The target was the phosphocarrier protein HPr from Clostridia: MTETINVANIDKVHKNPIAELVQTACQFESHIDISSEGKNINAKSLMGIMAFGLRDGMSVTISAEGNDADKAVETIKKFLIGE

The starting binder was a nanobody of 117 residues: QVQLVESGGGLVQPGGSLRLSCAASRSISDLNLMGWYRQAPGKERESVASHLILGLEFYADSVKGRFTISRDNAKNTVYLQMNSLKPEDTAVYYCTTISMDGSTRSWGQGTQVTVSS

In silico complex, binder last:
Amino acid sequence: MTETINVANIDKVHKNPIAELVQTACQFESHIDISSEGKNINAKSLMGIMAFGLRDGMSVTISAEGNDADKAVETIKKFLIGE
Amino acid sequence: QVQLVESGGGLVQPGGSLRLSCAASRSISDLNLMGWYRQAPGKERESVASHLILGLEFYADSVKGRFTISRDNAKNTVYLQMNSLKPEDTAVYYCTTISMDGSTRSWGQGTQVTVSS
Repeated sequence: MTETINVANIDKVHKNPIAELVQTACQFESHIDISSEGKNINAKSLMGIMAFGLRDGMSVTISAEGNDADKAVETIKKFLIGE
Repeated sequence: QVQLVESGGGLVQPGGSLRLSCAASRSISDLNLMGWYRQAPGKERESVASHLILGLEFYADSVKGRFTISRDNAKNTVYLQMNSLKPEDTAVYYCTTISMDGSTRSWGQGTQVTVSS
């Protein structure tokens, strides 16, 4: 399951977006990658997300593989677009 | 691999309390997340509470204010204090960990919690 989105309102909607994203990703059994600008990281890696450099307007591709991959991509998408 | 041993489950009356423990076979400072899931009969496994390495905590809405997660790094143990228990809290409770790089998830065998008169 793969979707590409533009990051929006990341700091306005989320008090601690890095930690909240990692915790959200960790709720799912699926493997989840996010990629942008030649970087590809495991969404469940706190250090990876910290180094990823999330910012509004960034084009990010979300991919997941596993039993809950559709839910995982949908939830991560909503997080990153500020919903 | 990390071996996880849960304890503290049992039968309790509504309104009662239980404290679950999960002992890890190695240092939990090497873990990104350590937490609790539960699965009731006929339902999907759901996250209950989690403790991230940086001290962040997550609680499911259904348990906020009633359950408290804590950890003891010296004992490689995470705890779940469950207060004001309700019949809908009845489930097998699983301890889980995620490795620092996010690539490996481990599960315990589970401990039964039953809330009934």

The site combined the target's helical residues A19, E20, V22, Q23, C26, Q27, L46, M47 and M50 with N42 on a strand and N16, K44 and S45 in loops. Numbering here runs sequentially along each chain, without an antibody scheme. Every structure and every effect on binding was computed, and none was measured.

## Step 1

Under L54F/L56Q/F58V/R105K, the predicted interface became weaker. Three mutations reshaped CDR2, and one exchanged positive side chains in CDR3. Neither this variant nor the start could be placed reliably on HPr, so contacts offered no explanation. The start remained the running best.

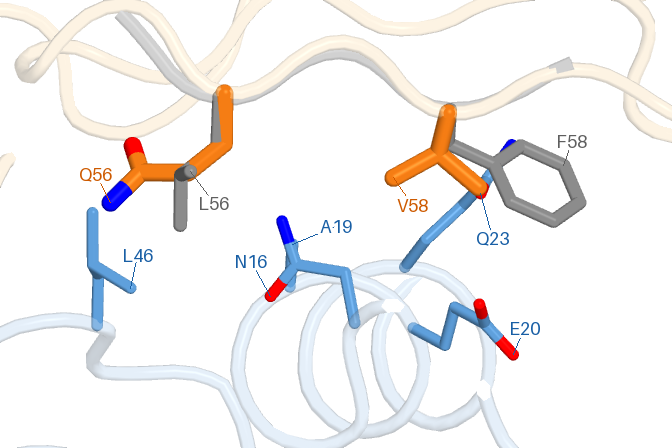
F58V and L56Q near target A19, E20 and Q23, with the old binder overlaid on the new pose, old side chains gray, new ones orange and target residues blue. These views use one predicted model apiece and draw its polar contacts as dashes; a bond that most other predictions lack is treated as absent in the text.

## Step 2

When G102Y was applied, modelled binding weakened. A flexible CDR3 glycine gave way to a large aromatic residue, which may have restricted the loop, though there was no dependable structure to check.

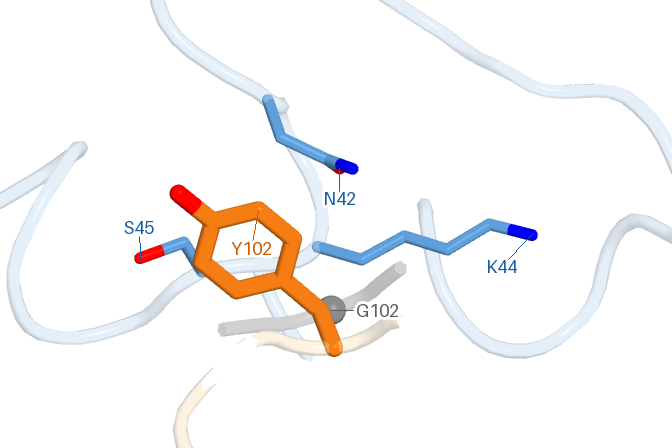
G102Y beside target N42, K44 and S45.

## Step 3

With I53T, the binder was predicted to grip HPr about as well as before. Threonine made this CDR2 position smaller and more polar while keeping its branched shape. The binding geometry stayed uncertain, and the mutation was dropped.

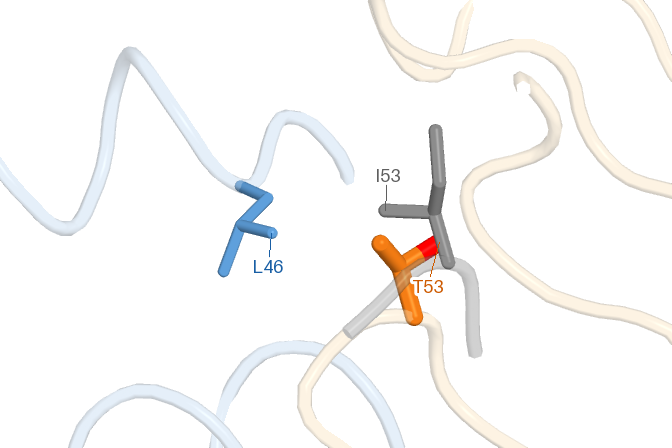
I53T beside target L46.

## Step 4

Introducing L33E/F58Y/I98V/S103D lowered the predicted affinity. It added negative charges to CDR1 and CDR3, put a hydroxyl on the ring at 58 and shortened residue 98. Without a settled pose, the cause remained unclear.

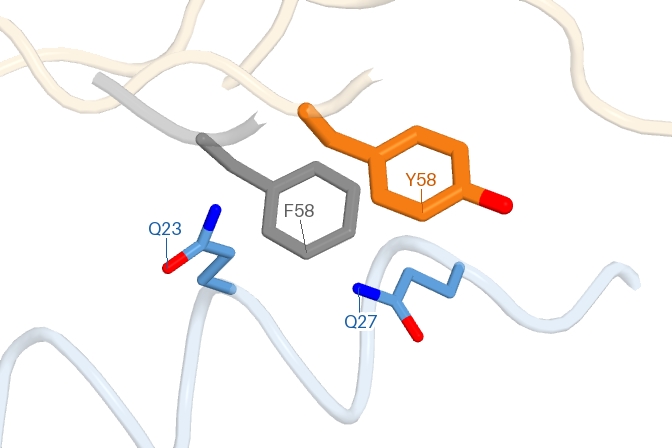
F58Y beside target Q23 and Q27.

## Step 5

Swapped into the running best, S50N/I53L/L56A greatly boosted predicted binding, and this variant took its place.

Now there was a well-defined complex to look at. In CDR2, N50 hydrogen-bonded to target Q23 and rested against it, a natural pairing of amides. L53 made a hydrophobic contact with target M47, while the small A56 just grazed target A19. Leucine branches farther from the backbone than isoleucine and may have fitted better, but the three mutations arrived together, so none could claim the gain.

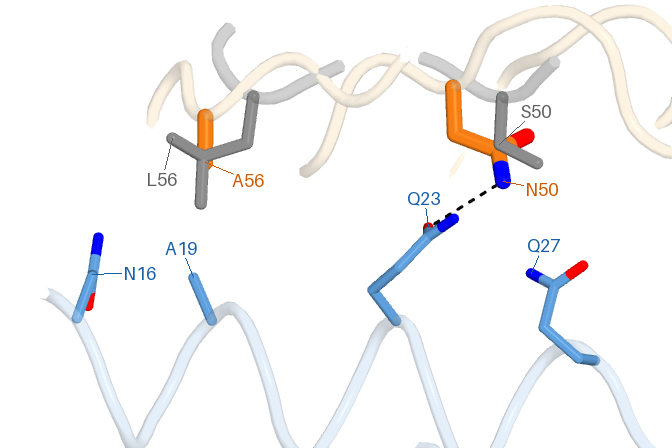
S50N and L56A with target N16, A19, Q23 and Q27.

## Step 6

Under F58A/I98Y/D101Y, the computed interface became far weaker, and the pose was no longer reliable. F58 had lain across target A19, E20 and Q23, a surface alanine is too small to cover. In CDR3, I98 had leaned on target C26, and the backbone of D101 had hydrogen-bonded to target N42. Losing the ring, crowding the loop with tyrosines, or both could have been responsible.

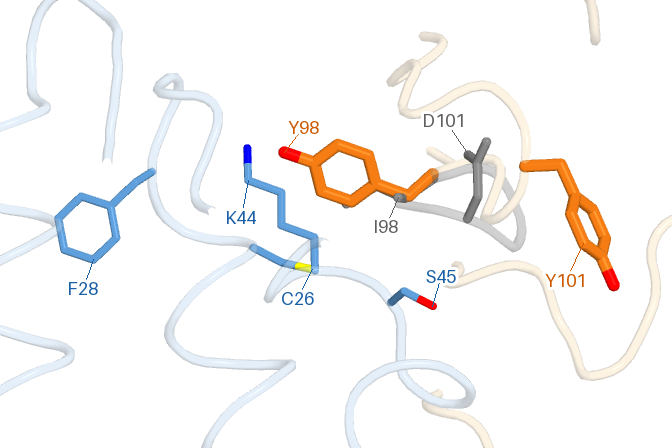
I98Y and D101Y, overlaid on the earlier pose, near target C26, K44 and S45.

## Step 7

When N32S was applied, predicted binding strengthened, giving a new running best. In CDR1, N32 had hydrogen-bonded to the backbone of target K44 and L46 and pressed against target S45. Serine gave up that packing but kept the bonds, and binder I98 gained contact with target K44. Here a single mutation earned the credit. Its short side chain plausibly did the same polar job in less space, letting the neighbouring loop settle closer.

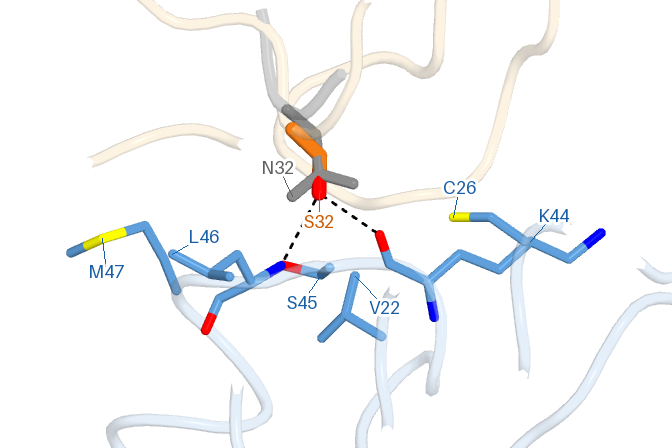
N32S with target K44, S45 and L46.

## Step 8

With S32N/L33I/I98W/G102L, the binder's modelled grip was far worse, and its placement became uncertain. This undid the previous gain and altered L33 and I98, both of which had touched target C26. It also put leucine in place of G102, whose backbone had bonded to target N42. The added bulk in CDR3 may have been hard to accommodate.

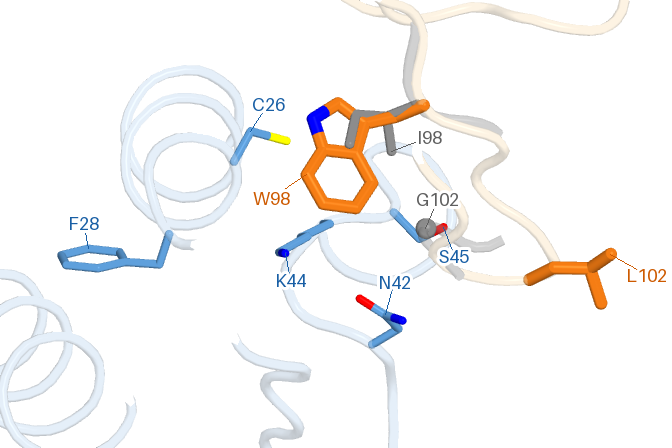
G102L and I98W, overlaid on the earlier pose, near target C26, N42 and K44.

## Step 9

Introducing A56M/I98S/G102K sharply lowered the expected affinity and left no trustworthy pose. A56 had only brushed target A19, and methionine needs more room. Serine removed the hydrocarbon that had met target C26 and K44, while lysine replaced the glycine bonded to target N42. Any of these could have contributed.

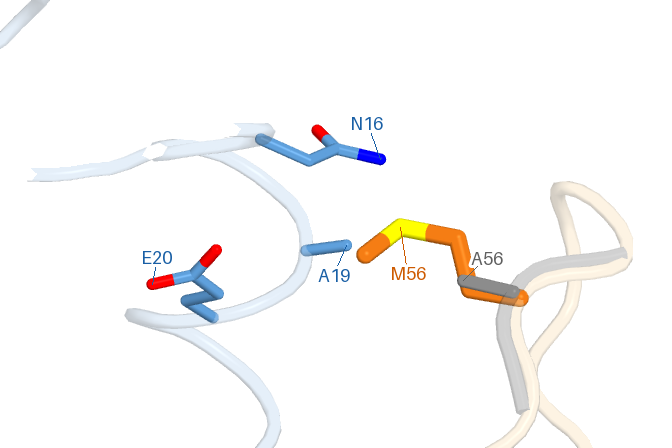
A56M, overlaid on the earlier pose, near target N16, A19 and E20.

## Step 10

Swapped into the running best, L33A left predicted binding about the same and was not kept. Leucine's packing against target C26 dwindled to a light touch, while binder Y37 gained a hydrogen bond to that cysteine's backbone. Either the two effects balanced, or the leucine had contributed little.

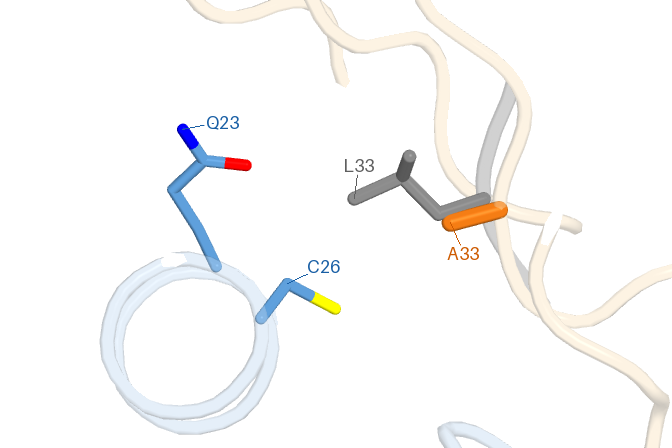
L33A beside target Q23 and C26.

## Step 11

Under D30G/L33A/M34V/N50S, the predicted interface became stronger, and all four mutations were carried forward.

The contacts did not explain why. Binder positions 30 and 34 had no steady partner before or after, A33 lost touch with target C26, and I98 eased away from target C26 and K44. S50 kept the hydrogen bond to target Q23 without asparagine's packing. Perhaps CDR1 took a more favorable shape. Notice, too, that position 50 was back to its starting serine, so the asparagine from step 5 was dispensable here.

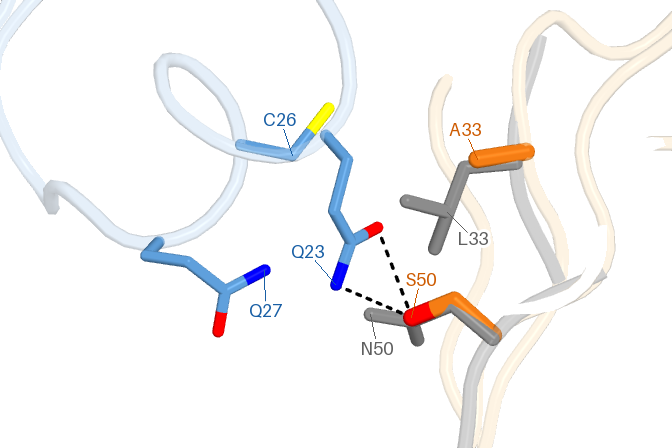
N50S and L33A with target Q23, C26 and Q27.

## Step 12

When S32D was applied, computed binding weakened greatly. Aspartate packed against target S45 and L46 and kept the bond to the L46 backbone, but the bond to target K44 disappeared, as did the packing of binder L53 on target L46.

Size alone seemed an unlikely cause, since the similarly sized asparagine had bonded to both backbone sites. Charged aspartate, however, cannot donate a side-chain hydrogen bond and is costly to bury, which probably made it a poor match.

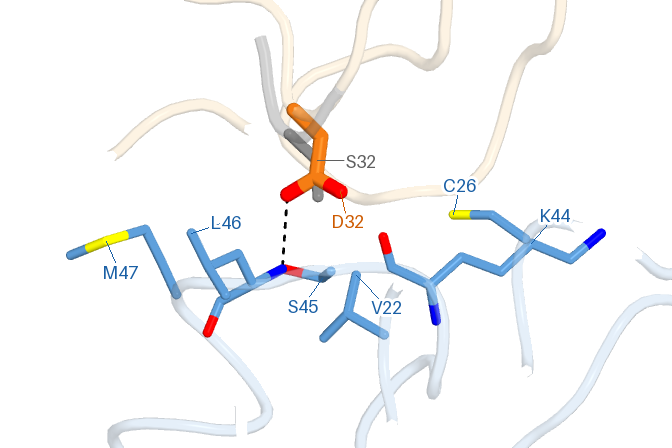
S32D with target K44, S45 and L46.

## Step 13

With S32Q/L53S/L54M/S103Q, the binder was predicted to grip far worse and had no clear placement. L53 and L54 had covered the target's hydrophobic patch of L46, M47 and M50, where serine would be a poor substitute. Glutamine may also have been too long for the backbone bonds at position 32, while S103 had scarcely reached target N42. The individual effects could not be separated.

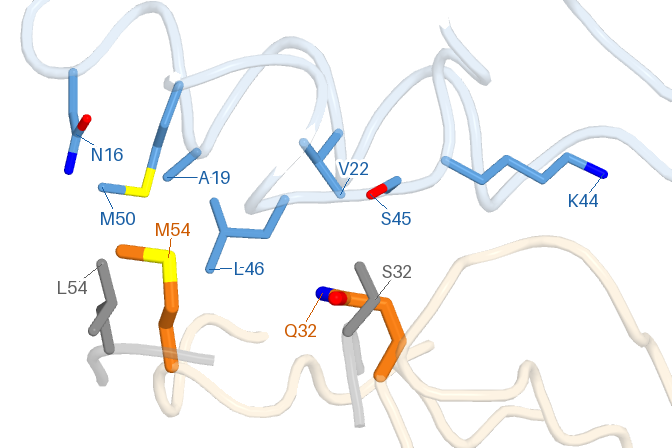
S32Q and L54M near target K44, S45, L46 and M50.

## Step 14

Introducing S50E cut the predicted affinity steeply, and this mutation alone was enough to unsettle the pose. Serine and asparagine, both compact and neutral, had each hydrogen-bonded to target Q23. Glutamate probably brought too much length or charge to that space.

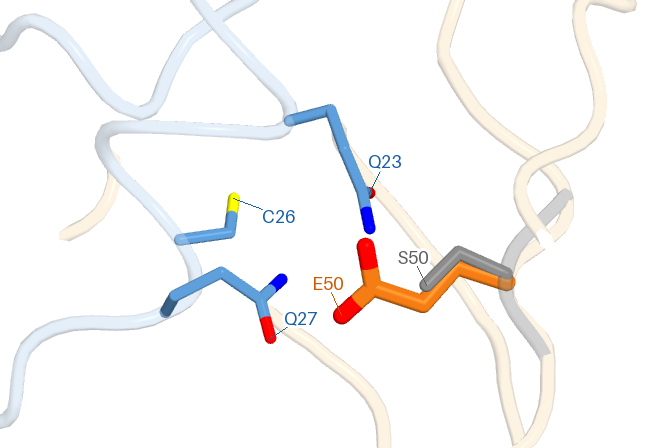
S50E, overlaid on the earlier pose, near target Q23, C26 and Q27.

## Step 15

Swapped into the running best, S32N/L52I/F58V/S103D severely impaired modelled binding, and the binder shifted. Residue 52 moved from target A19 and V22 to Q23 and C26, and residue 58 left target A19, E20 and Q23 for Q27. N32 held the target backbone at K44 but not L46, and binder S47 and S50 lost their bonds to target Q27 and Q23.

New contacts did appear, including a hydrogen bond from D103 to target N42 and a salt bridge from binder R45 to target E29. Apparently they did not make up for the original fit.

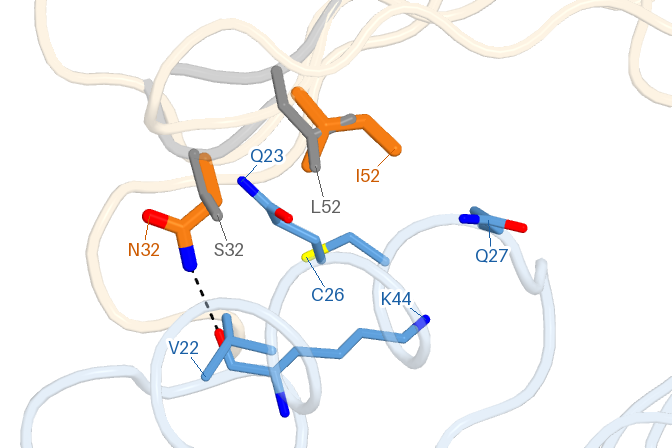
L52I and S32N near target Q23, C26 and K44, with the old binder overlaid on the new pose.

## Step 16

Under S103R, the predicted interface became neither appreciably stronger nor weaker, so serine stayed. Arginine, like serine, only skimmed target N42. That so large a change mattered so little suggested an exposed position at the rim.

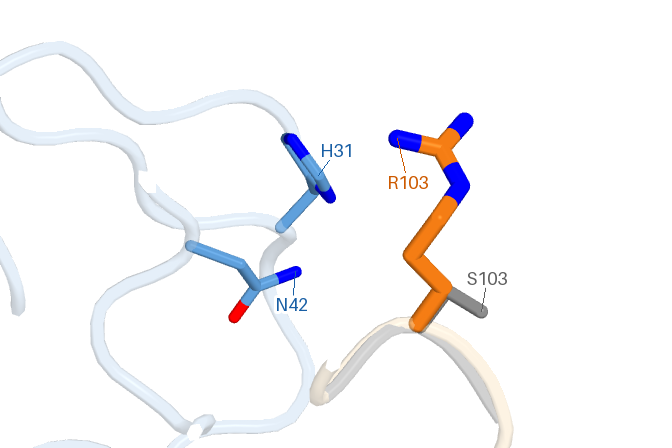
S103R beside target H31 and N42.

## Step 17

When S32Y/L52N/D101F/G102Y was applied, expected binding fell sharply and the pose became doubtful. Aromatic rings replaced the small S32 and G102, both hydrogen-bonded to the target, and D101, which had lightly touched target N42 and S45. The leucine against target A19 and V22 became polar. Crowding and lost hydrophobic contact were both plausible causes.

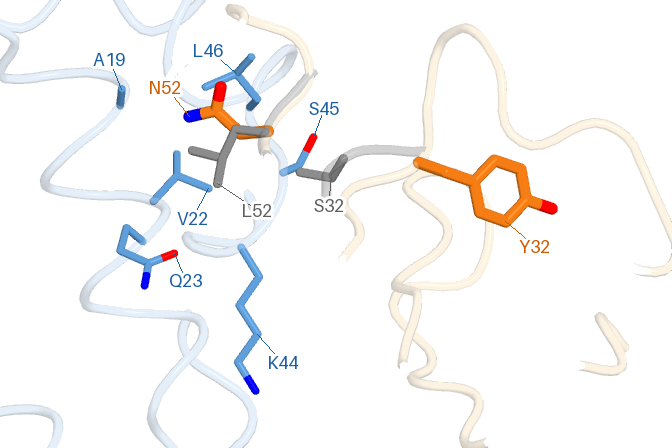
L52N and S32Y, overlaid on the earlier pose, near target A19, V22, K44 and L46.

## Step 18

With S50K/L52V/I98L/M100T, the computed grip was far worse, and no dependable complex emerged. Lysine put a long, charged side chain where serine had bonded to target Q23, echoing step 14 with the opposite sign. But valine also shortened the reach toward target A19 and V22, and threonine may have disturbed M100's backbone bond to target S45. I98 had made only glancing contacts.

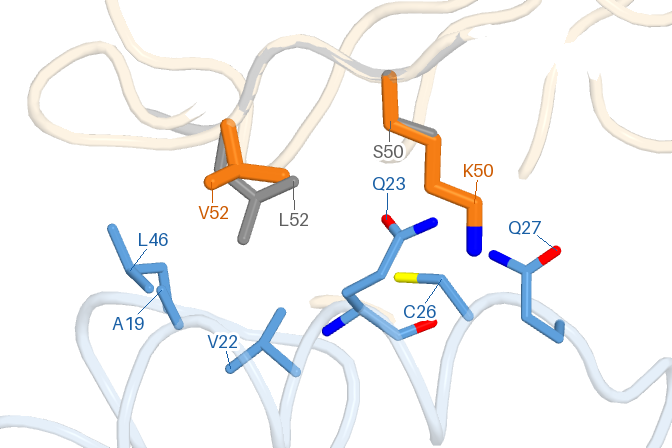
L52V and S50K, overlaid on the earlier pose, near target A19, V22 and Q23.

## Step 19

Introducing S103N kept the predicted affinity about level, and the running best stood. Asparagine turned a faint contact with target N42 into a hydrogen bond. At an exposed rim, such a bond may merely replace one with water, consistent with the tolerance for arginine.

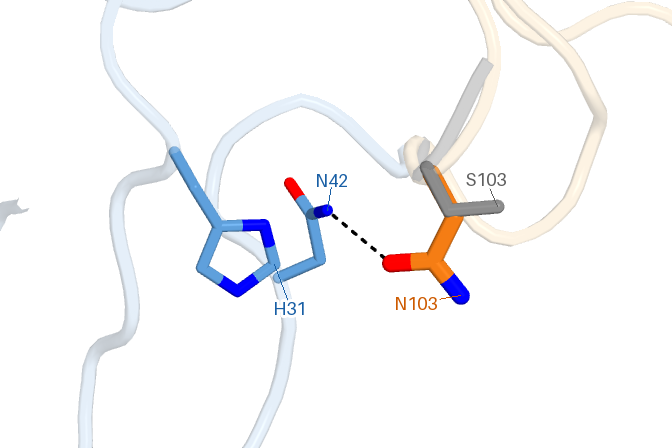
S103N beside target H31 and N42.

## The design and its interface

The overall best carried D30G/N32S/L33A/M34V/I53L/L56A and was predicted, with a well-defined interface, to bind far better than the start: QVQLVESGGGLVQPGGSLRLSCAASRSISGLSAVGWYRQAPGKERESVASHLLLGAEFYADSVKGRFTISRDNAKNTVYLQMNSLKPEDTAVYYCTTISMDGSTRSWGQGTQVTVSS

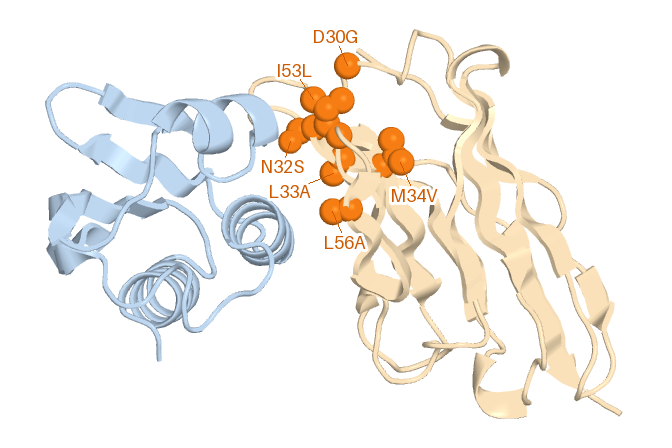
The final complex, with the target pale blue, the binder pale orange and side chains that differ from the start as orange spheres.

So what did this target want? The predictions favored a hydrophobic CDR2: L52 on target A19 and V22, L53 and L54 over target L46, M47 and M50, and the ring of F58 along target A19, E20 and Q23. Support for those side chains came from contacts and combined mutations.

Around them, the predictions favored small, neutral hydrogen-bonding residues, most clearly S32 against the target backbone at K44 and L46, and S50 against target Q23. Framework S47 bonded to target Q27, and binder R105 to the backbone of target C26. CDR3 also used its own backbone, joining M100 to target S45 and G102 to target N42. Binder positions 33 and 103 tolerated the single changes tried.

The clearest things to avoid were aspartate at 32 and glutamate at 50, each predicted to be very costly alone. Less directly, the predictions argued against shrinking the CDR2 leucines or F58, making them polar, or crowding CDR3 with bulky residues at 98 and 102.